The target is a DUF600 family protein from Eubacteriales.

Target sequence: MIFEDAFTEKQSEIISMFLEVIGDNVDTIYVFIQSDEWSAMETCAFGVKGSILGNLEAGISDKDILEIFDVIEDEIIPELEDICKEYDMPMPQEFRYVYNVASGAFDSNYRYGEELSALEDYNSGIEAQKWIDSFKV

Starting nanobody, numbered sequentially along the chain: QVQLVESGGGLVQAGGSLRLSCTASGRTIDEFRIAWFRQAPGKEREFLATVKMPKFSTYYMDSVKGRFTISRDKGKNTVYLQMDSLKPEDTAVYYCTASEGSFDDPEYWGQGTQVTVSS

Backbone model:
């Protein structure tokens, strides 16, 4: 198994958890994950008929979302760190996912600690909101 | 058992900032999931944000994302809620909570601190 296969398999697990909790009304899943040695922040949004909604407006409970984020933090992130260490690859500190439910199209983007530490006033909550807002018409 | 005391509430002009503190005694805050709630008069209690330890993992509701930030001072056994760009709609009693499990049924609640945002 090569690095890209192992890494992509973990990303697919994240999307699969969201697919288990969304309703038929959701057409797009947006996931933002920031994680480093000291802290983490996860958030998400959902495309519904041309609008981008929070989980409650999209019909998904806070409990379901936080359970997914707990699995991401407690299981997925440590496994990704182990994969990166095994293959001598850098571990991303910021993950941005866009998943189209109908087509299965999956767009992932990463930023790394060197890039993030160069930002003077980095705030993951602000970054996530700006990113999600960039998809709004 | 753990006891939580909020402080830092008060009156502030719209667009202003406040920092709320949640200080724990009896046990360390690192043992718990800490969450902030608020309740305006005549409204249901509203979940705002949570942090899970030991890795400081945060989650914010859309209404406060980018405006509110949770932080910690381990030496003071304290969690903070930094509230920026305050709006009159943020007027409420703010509660700090601690749970050993799910955020939606916290075992421990602070007494609350009043935040009033004037227009």
């Amino acid at each position: 198994m090569i690095f890209e296969d192992a890494f992509t398999e973990k990303q697919s697990e994240i999307i699969s958890m969201f697919l288990e909790v969304i309703g038929d009304n959701v057409d797009t899943i947006y996931v933002f994950i920031q994680s480093d040695e000291w802290s983490a922040m996860e958030t998400c949004a959902f495309g519904v008929k041309g609008s981008i909604l929070g989980n409650l407006e999209a019909g998904i409970s806070d409990k379901d979302i936080l359970e997914i984020f707990d699995v991401i933090e407690d299981e997925i992130i440590p496994e990704l760190e182990d994969i990166c260490k095994e293959y001598d690859m850098p571990m991303p500190q910021e993950f941005r996912y866009v998943y189209n439910v109908a087509s299965g199209a999956f767009d992932s983007n990463y930023r790394y600690g060197e890039e993030l530490s160069a930002l003077e006033d980095y705030n993951s909550g602000i970054e996530a909101q700006k990113w999600i807002d960039s998809f709004k018409v | 058992q753990v006891q939580l005391v909020e402080s830092g509430g008060g009156l502030v002009q719209a667009g202003g900032s406040l920092r709320l503190s949640c200080t724990a005694s009896g046990r360390t805050i690192d043992e718990f999931r800490i969450a902030w709630f608020r309740q305006a008069p005549g409204k249901e209690r509203e979940f705002l944000a949570t942090v899970k330890m030991p890795k400081f993992s945060t989650y914010y509701m859309d209404s406060v994302k980018g405006r509110f930030t949770i932080s910690r001072d381990k030496g003071k056994n304290t969690v903070y809620l930094q509230m920026d760009s305050l709006k009159p709609e943020d007027t409420a009693v703010y509660y700090c909570t601690a749970s050993e499990g799910s955020f939606d049924d916290p075992e421990y609640w602070g007494q609350g601190t009043q935040v009033t945002v004037s227009s």

All structures and binding effects described here were predicted by computation, and none was measured in a laboratory.

## Round 1: K52R/P54E

In the binder's CDR2, K52 lay against target D70 and formed salt bridges with D70 and D74, while P54 had no lasting contact. K52R/P54E was predicted to improve binding and became the current lead. R52 kept the lysine's contacts, E54 stayed free, and binder Y59 gained a hydrogen bond to target D62. Arginine's broad charged group may suit the acidic pair better, though neither mutation was tested alone.

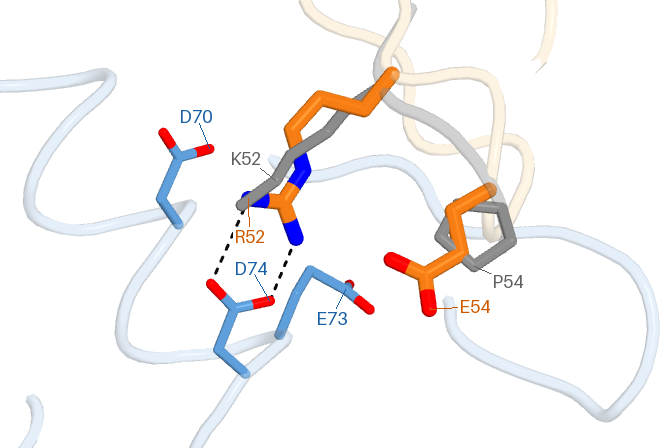
K52R/P54E beside target D70, E73 and D74, with old side chains gray, new ones orange and target residues blue. Each close-up shows one of several predicted models, with close polar atoms joined by dashes; the description keeps to bonds found in a majority of the models.

## Round 2: T50Q/S102R/D104N

Binder T50 in CDR2 rested on target L66; in CDR3, S102 had no regular partner and D104 only grazed target K63. With T50Q/S102R/D104N, computed binding went down. Q50 still met L66, N104 was free, and R102 reached target D70 and formed salt bridges with D74 and E75. However, binder F47 left target D62, and binder F56 and T58 lost hydrogen bonds to the backbone of target A40. The new charge pairs may have come at the cost of that backbone pairing.

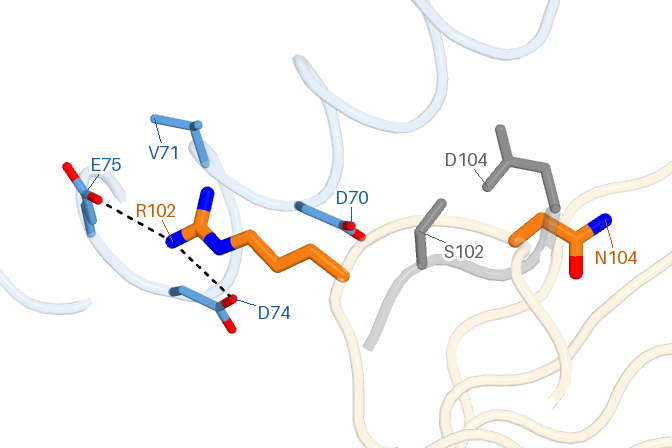
S102R and D104N near target D70, V71, D74 and E75, with the old binder laid onto the new pose.

## Round 3: R52H/F103P

Binder R52 paired with target D70 and D74, and F103 in CDR3 lay across target D62, K63 and L66. R52H/F103P was predicted to impair binding severely. No reliable complex emerged, so new contacts could not be read. Histidine is shorter than arginine and mostly uncharged, and proline lacks phenylalanine's broad ring, so either could have removed an anchor.

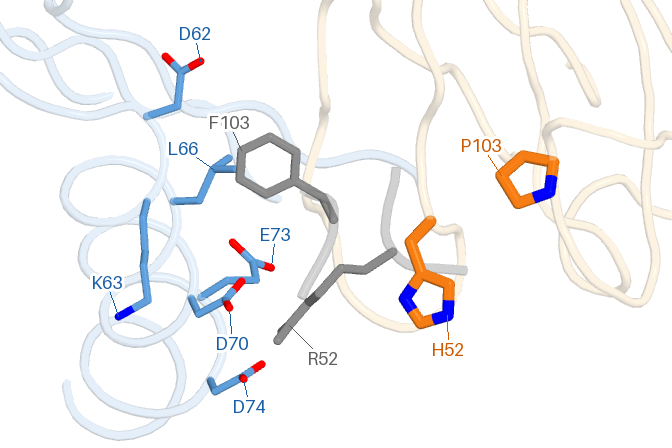
R52H/F103P with target D62, K63, L66, D70, E73 and D74.

## Round 4: R52Y/T58L

This round replaced binder R52, the partner of target D70 and D74, and binder T58, which hydrogen-bonded to the backbone of target A40. Computed binding fell steeply, and the binder's placement became uncertain. Tyrosine cannot form salt bridges as arginine does, a plausible cause, although leucine's share could not be separated.

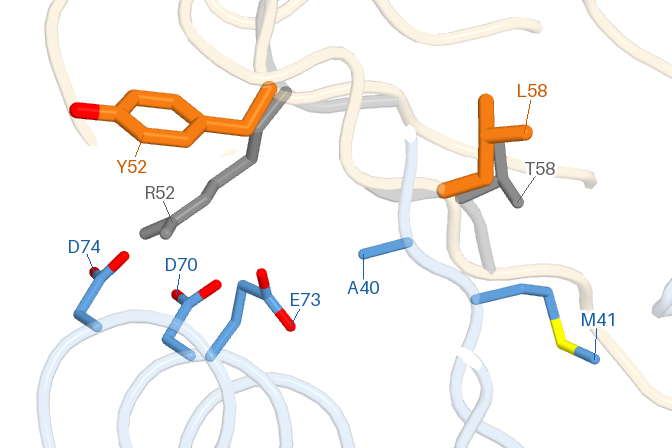
R52Y/T58L with target A40, M41, D70, E73 and D74.

## Round 5: R33Y/Y59L

Binder R33 in CDR1 formed a salt bridge with target D70. Y59 in CDR2 hydrogen-bonded to target N55 and D62 and nestled against I65, L66 and F69. R33Y/Y59L brought a large drop in predicted binding and left no trustworthy arrangement to inspect. Losing another positive charge beside D70 may have mattered, as may leucine's different fit on the helix.

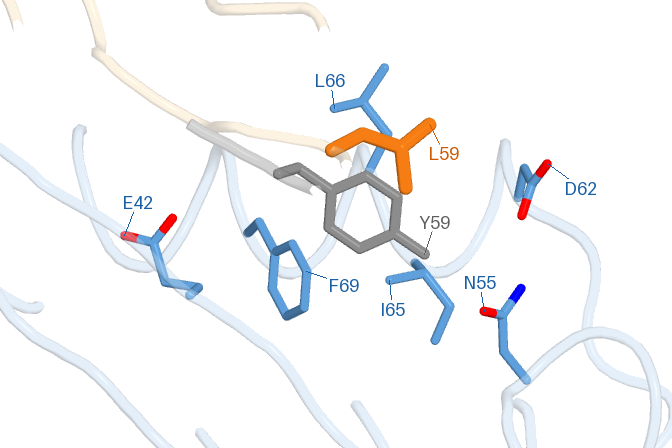
Y59L among target E42, N55, D62, I65, L66 and F69.

## Round 6: T58M/Y59F

Binder T58 bonded to the backbone of target A40, while Y59 combined hydrophobic contact with hydrogen bonds to target N55 and D62. Computed binding went up with T58M/Y59F, making this the current lead. M58 paired backbone to backbone with target A40 and E42 and laid its side chain on M41. F59 gave up the hydrogen bonds but stayed against target I65, L66 and F69. The tyrosine hydroxyl thus looked dispensable, and methionine's added nonpolar contact may have helped.

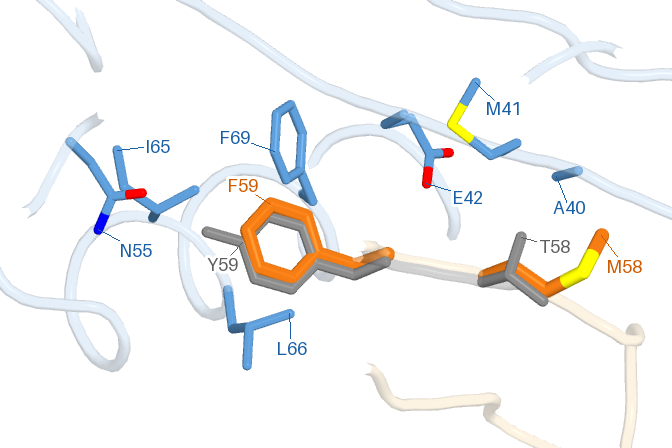
T58M/Y59F with target A40, M41, E42, N55, I65, L66 and F69.

## Round 7: R52Y/M58F

Binder R52 still bridged to target D70 and D74, and M58 ran along target A40, M41 and E42. The pair R52Y/M58F was predicted to impair binding greatly, yielding no dependable complex. Tyrosine at 52 had now fared badly with different partners, which pointed toward the missing charge, though a rigid ring at 58 might also have fitted poorly.

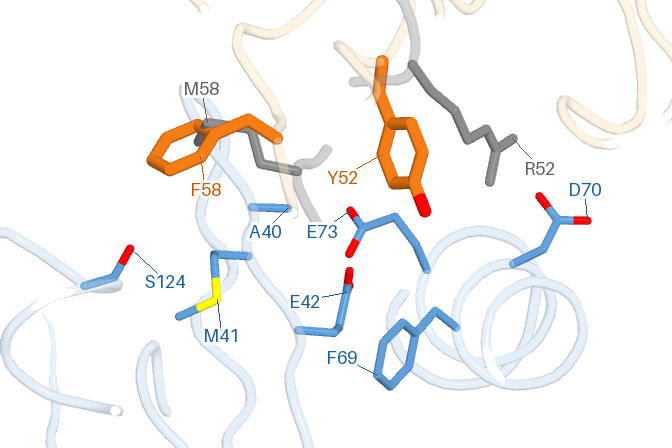
R52Y/M58F near target A40, M41, E42, F69, D70, E73 and S124.

## Round 8: T50L/R52H/F56G

Binder T50 touched target L66, R52 engaged D70 and D74, and F56 rested on S39 while sharing a backbone hydrogen bond with A40. After T50L/R52H/F56G, computed binding dropped sharply, and the binder could not be placed with confidence. Charge loss at 52 was again a suspect, but glycine could also have loosened CDR2, and leucine added bulk at 50.

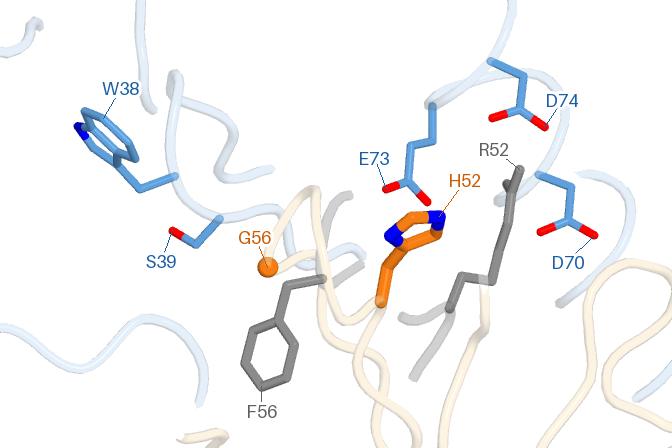
R52H and F56G with target W38, S39, D70, E73 and D74.

## Round 9: T50M/M58T

Binder T50 sat against target L66, and M58 contacted the target strand from A40 to E42. Predicted binding was much poorer with T50M/M58T. M50 still touched L66, but T58 retained only bonds to A40, losing M41 and E42. Binder F103 left target K63, while binder R52 and S57 picked up target E73. Since earlier leads had tolerated T58, the size of the drop suggested that the longer residue at 50 also contributed.

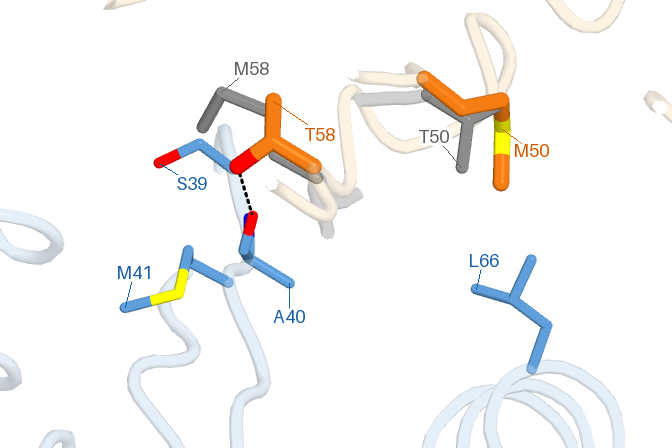
T50M/M58T with target S39, A40, M41 and L66.

## Round 10: S57F/F59N/S102P

Binder S57 only brushed target A40 and E73, F59 lay on I65, L66 and F69, and S102 had no stable contact. S57F/F59N/S102P was predicted to improve binding and took over as the current lead. F57 reached target A40, E42, F69 and E73, spanning strand and helix. N59 stayed against target L66 and F69 and hydrogen-bonded to the backbone of E42, while P102 remained free. Binder K55 gained contact with target E37 and S39, though a few contacts elsewhere lapsed. The ring at 57 probably filled space that serine left empty, and proline may have stiffened CDR3, but their effects were not isolated.

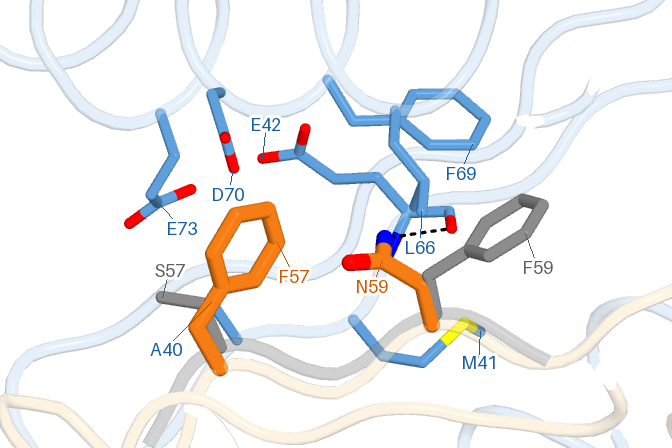
S57F and F59N with target A40, M41, E42, L66, F69, D70 and E73.

## Round 11: R33N/F56V/F57L

Binder R33 paired with target D70, F56 bonded to the backbone of A40, and F57 sat between the target's strand and helix. Computed binding went far down with R33N/F56V/F57L, and no credible docked structure resulted. Removing a charge beside D70 while shrinking both aromatic side chains offered several possible causes that could not be told apart.

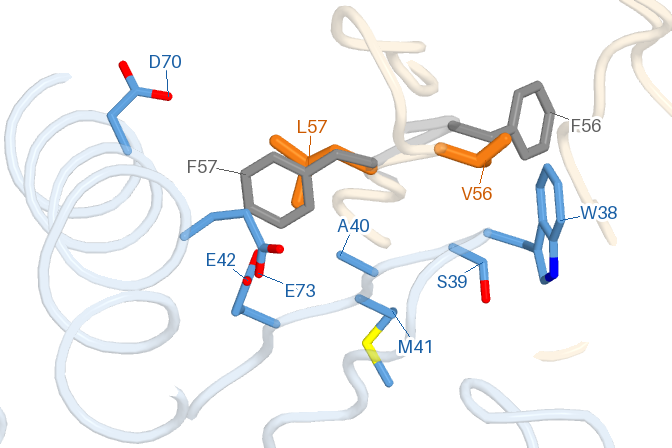
F56V and F57L with target W38, S39, A40, M41, E42, D70 and E73.

## Round 12: F56G/N59Q

Binder F56 held target A40 through its backbone; N59 bonded to the backbone of E42 and touched L66 and F69. F56G/N59Q was predicted to impair binding heavily. G56 kept its backbone bond and Q59 its helix contacts, but the bond from 59 to E42 disappeared. Binder F47, T50 and K55 lost target D62, L66 and E37 respectively, although binder D104 gained a salt bridge with target K63. Glutamine may have been too long for the E42 bond, and glycine may have made CDR2 too flexible.

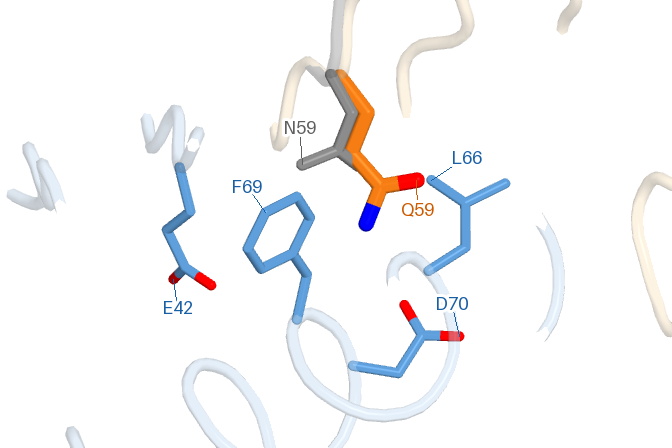
N59Q beside target E42, L66, F69 and D70.

## Round 13: K55L/F57H/F103A

Binder K55 hydrogen-bonded to target S35 and the D36 backbone, touched E37 and S39, and formed a salt bridge with E73. Binder F57 met target A40, E42, F69 and E73, and F103 covered D62, K63 and L66. These three mutations lowered computed binding. L55 merely skimmed the target and A103 lost steady contact. H57 gained a hydrogen bond to target E42 but left F69, and binder F47, T50 and M58 also shed contacts. The lost polar network and aromatic coverage probably outweighed the new bond.

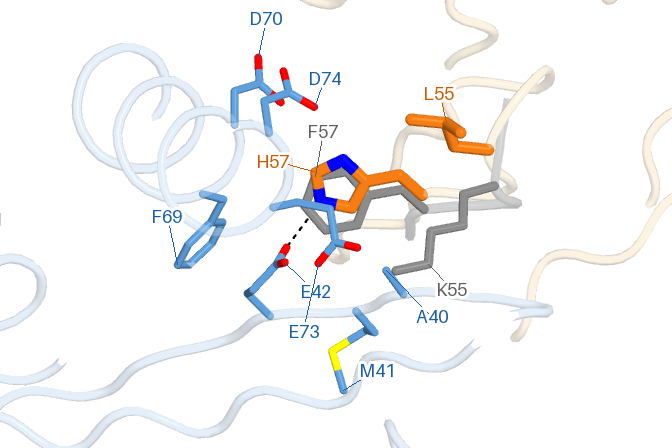
K55L and F57H with target A40, M41, E42, F69, D70, E73 and D74.

## Round 14: R52K/F57S/N59Y

Binder R52 paired with target D70 and D74, F57 spanned strand and helix, and N59 bonded to the backbone of target E42. Returning all three to their starting residues sent computed binding down by a wide margin. K52 kept the salt bridges, and Y59 regained target N55 and I65 in place of E42. S57 hardly reached the target, and binder K55 slipped from target E37 and S39. This supported the value of R52, F57 and N59 as a group, with the vacated space at 57 a likely factor.

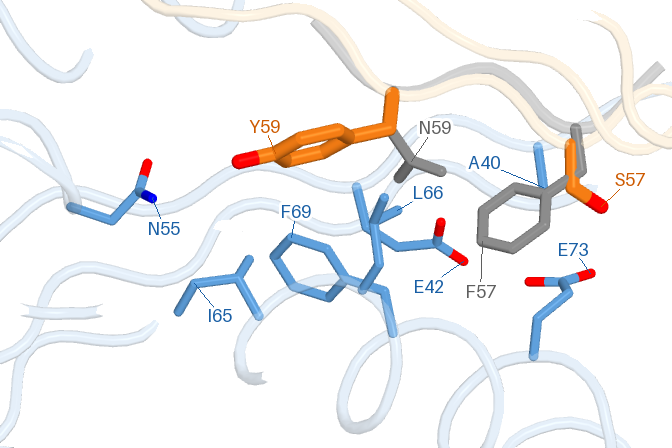
F57S and N59Y with target A40, E42, N55, I65, L66, F69 and E73.

## Round 15: T50N/F56H/F57W

Binder T50 touched target L66, F56 paired with the A40 backbone, and F57 lay among A40, E42, F69 and E73. A major loss of binding was predicted for T50N/F56H/F57W, with no convincing bound arrangement. Tryptophan may have been too large for the site, but the changes at 50 and 56 could equally have been responsible.

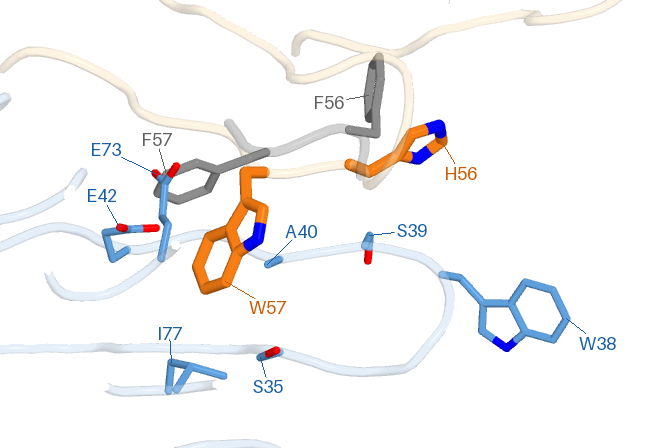
F56H and F57W with target S35, W38, S39, A40, E42, E73 and I77.

## What the predictions favored

The best design came from round 10 and carried K52R/P54E/S57F/T58M/Y59N/S102P relative to the start. Its predicted binding was far better than the starting nanobody's, and its interface was modelled with confidence.

Final sequence: QVQLVESGGGLVQAGGSLRLSCTASGRTIDEFRIAWFRQAPGKEREFLATVRMEKFFMNYMDSVKGRFTISRDKGKNTVYLQMDSLKPEDTAVYYCTASEGPFDDPEYWGQGTQVTVSS

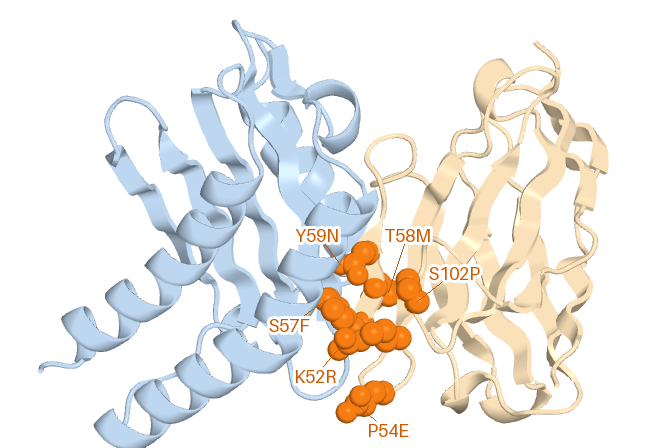
The final complex, with the target pale blue, the binder pale orange and side chains that differ from the start as orange spheres.

The predictions favored a CDR2 that paired its backbone with the target strand at A40 and E42, through binder positions 56 and 58. The preferred side chains were methionine at 58 over target M41, phenylalanine at 57 between strand and helix, and asparagine at 59 reaching the E42 backbone.

The acidic helix face called for positive side chains: binder R33 at target D70, R52 at D70 and D74, and K55 at E73. Binder F47, T50 and F103 covered the patch around target L66. In the framework, binder Y60 met target M41, K65 met T43, C44 and Q129, and T69 met N123; these were never varied. Binder E54 and P102 had no steady contacts, so their value remained uncertain.

The predictions argued against removing the positive charge at binder positions 33, 52 or 55, enlarging T50, or replacing F56, F57 or F103. Because mutations always came in combinations, these cautions remained inferences. Extra salt bridges did not rescue designs that loosened the backbone pairing or the contacts around target L66.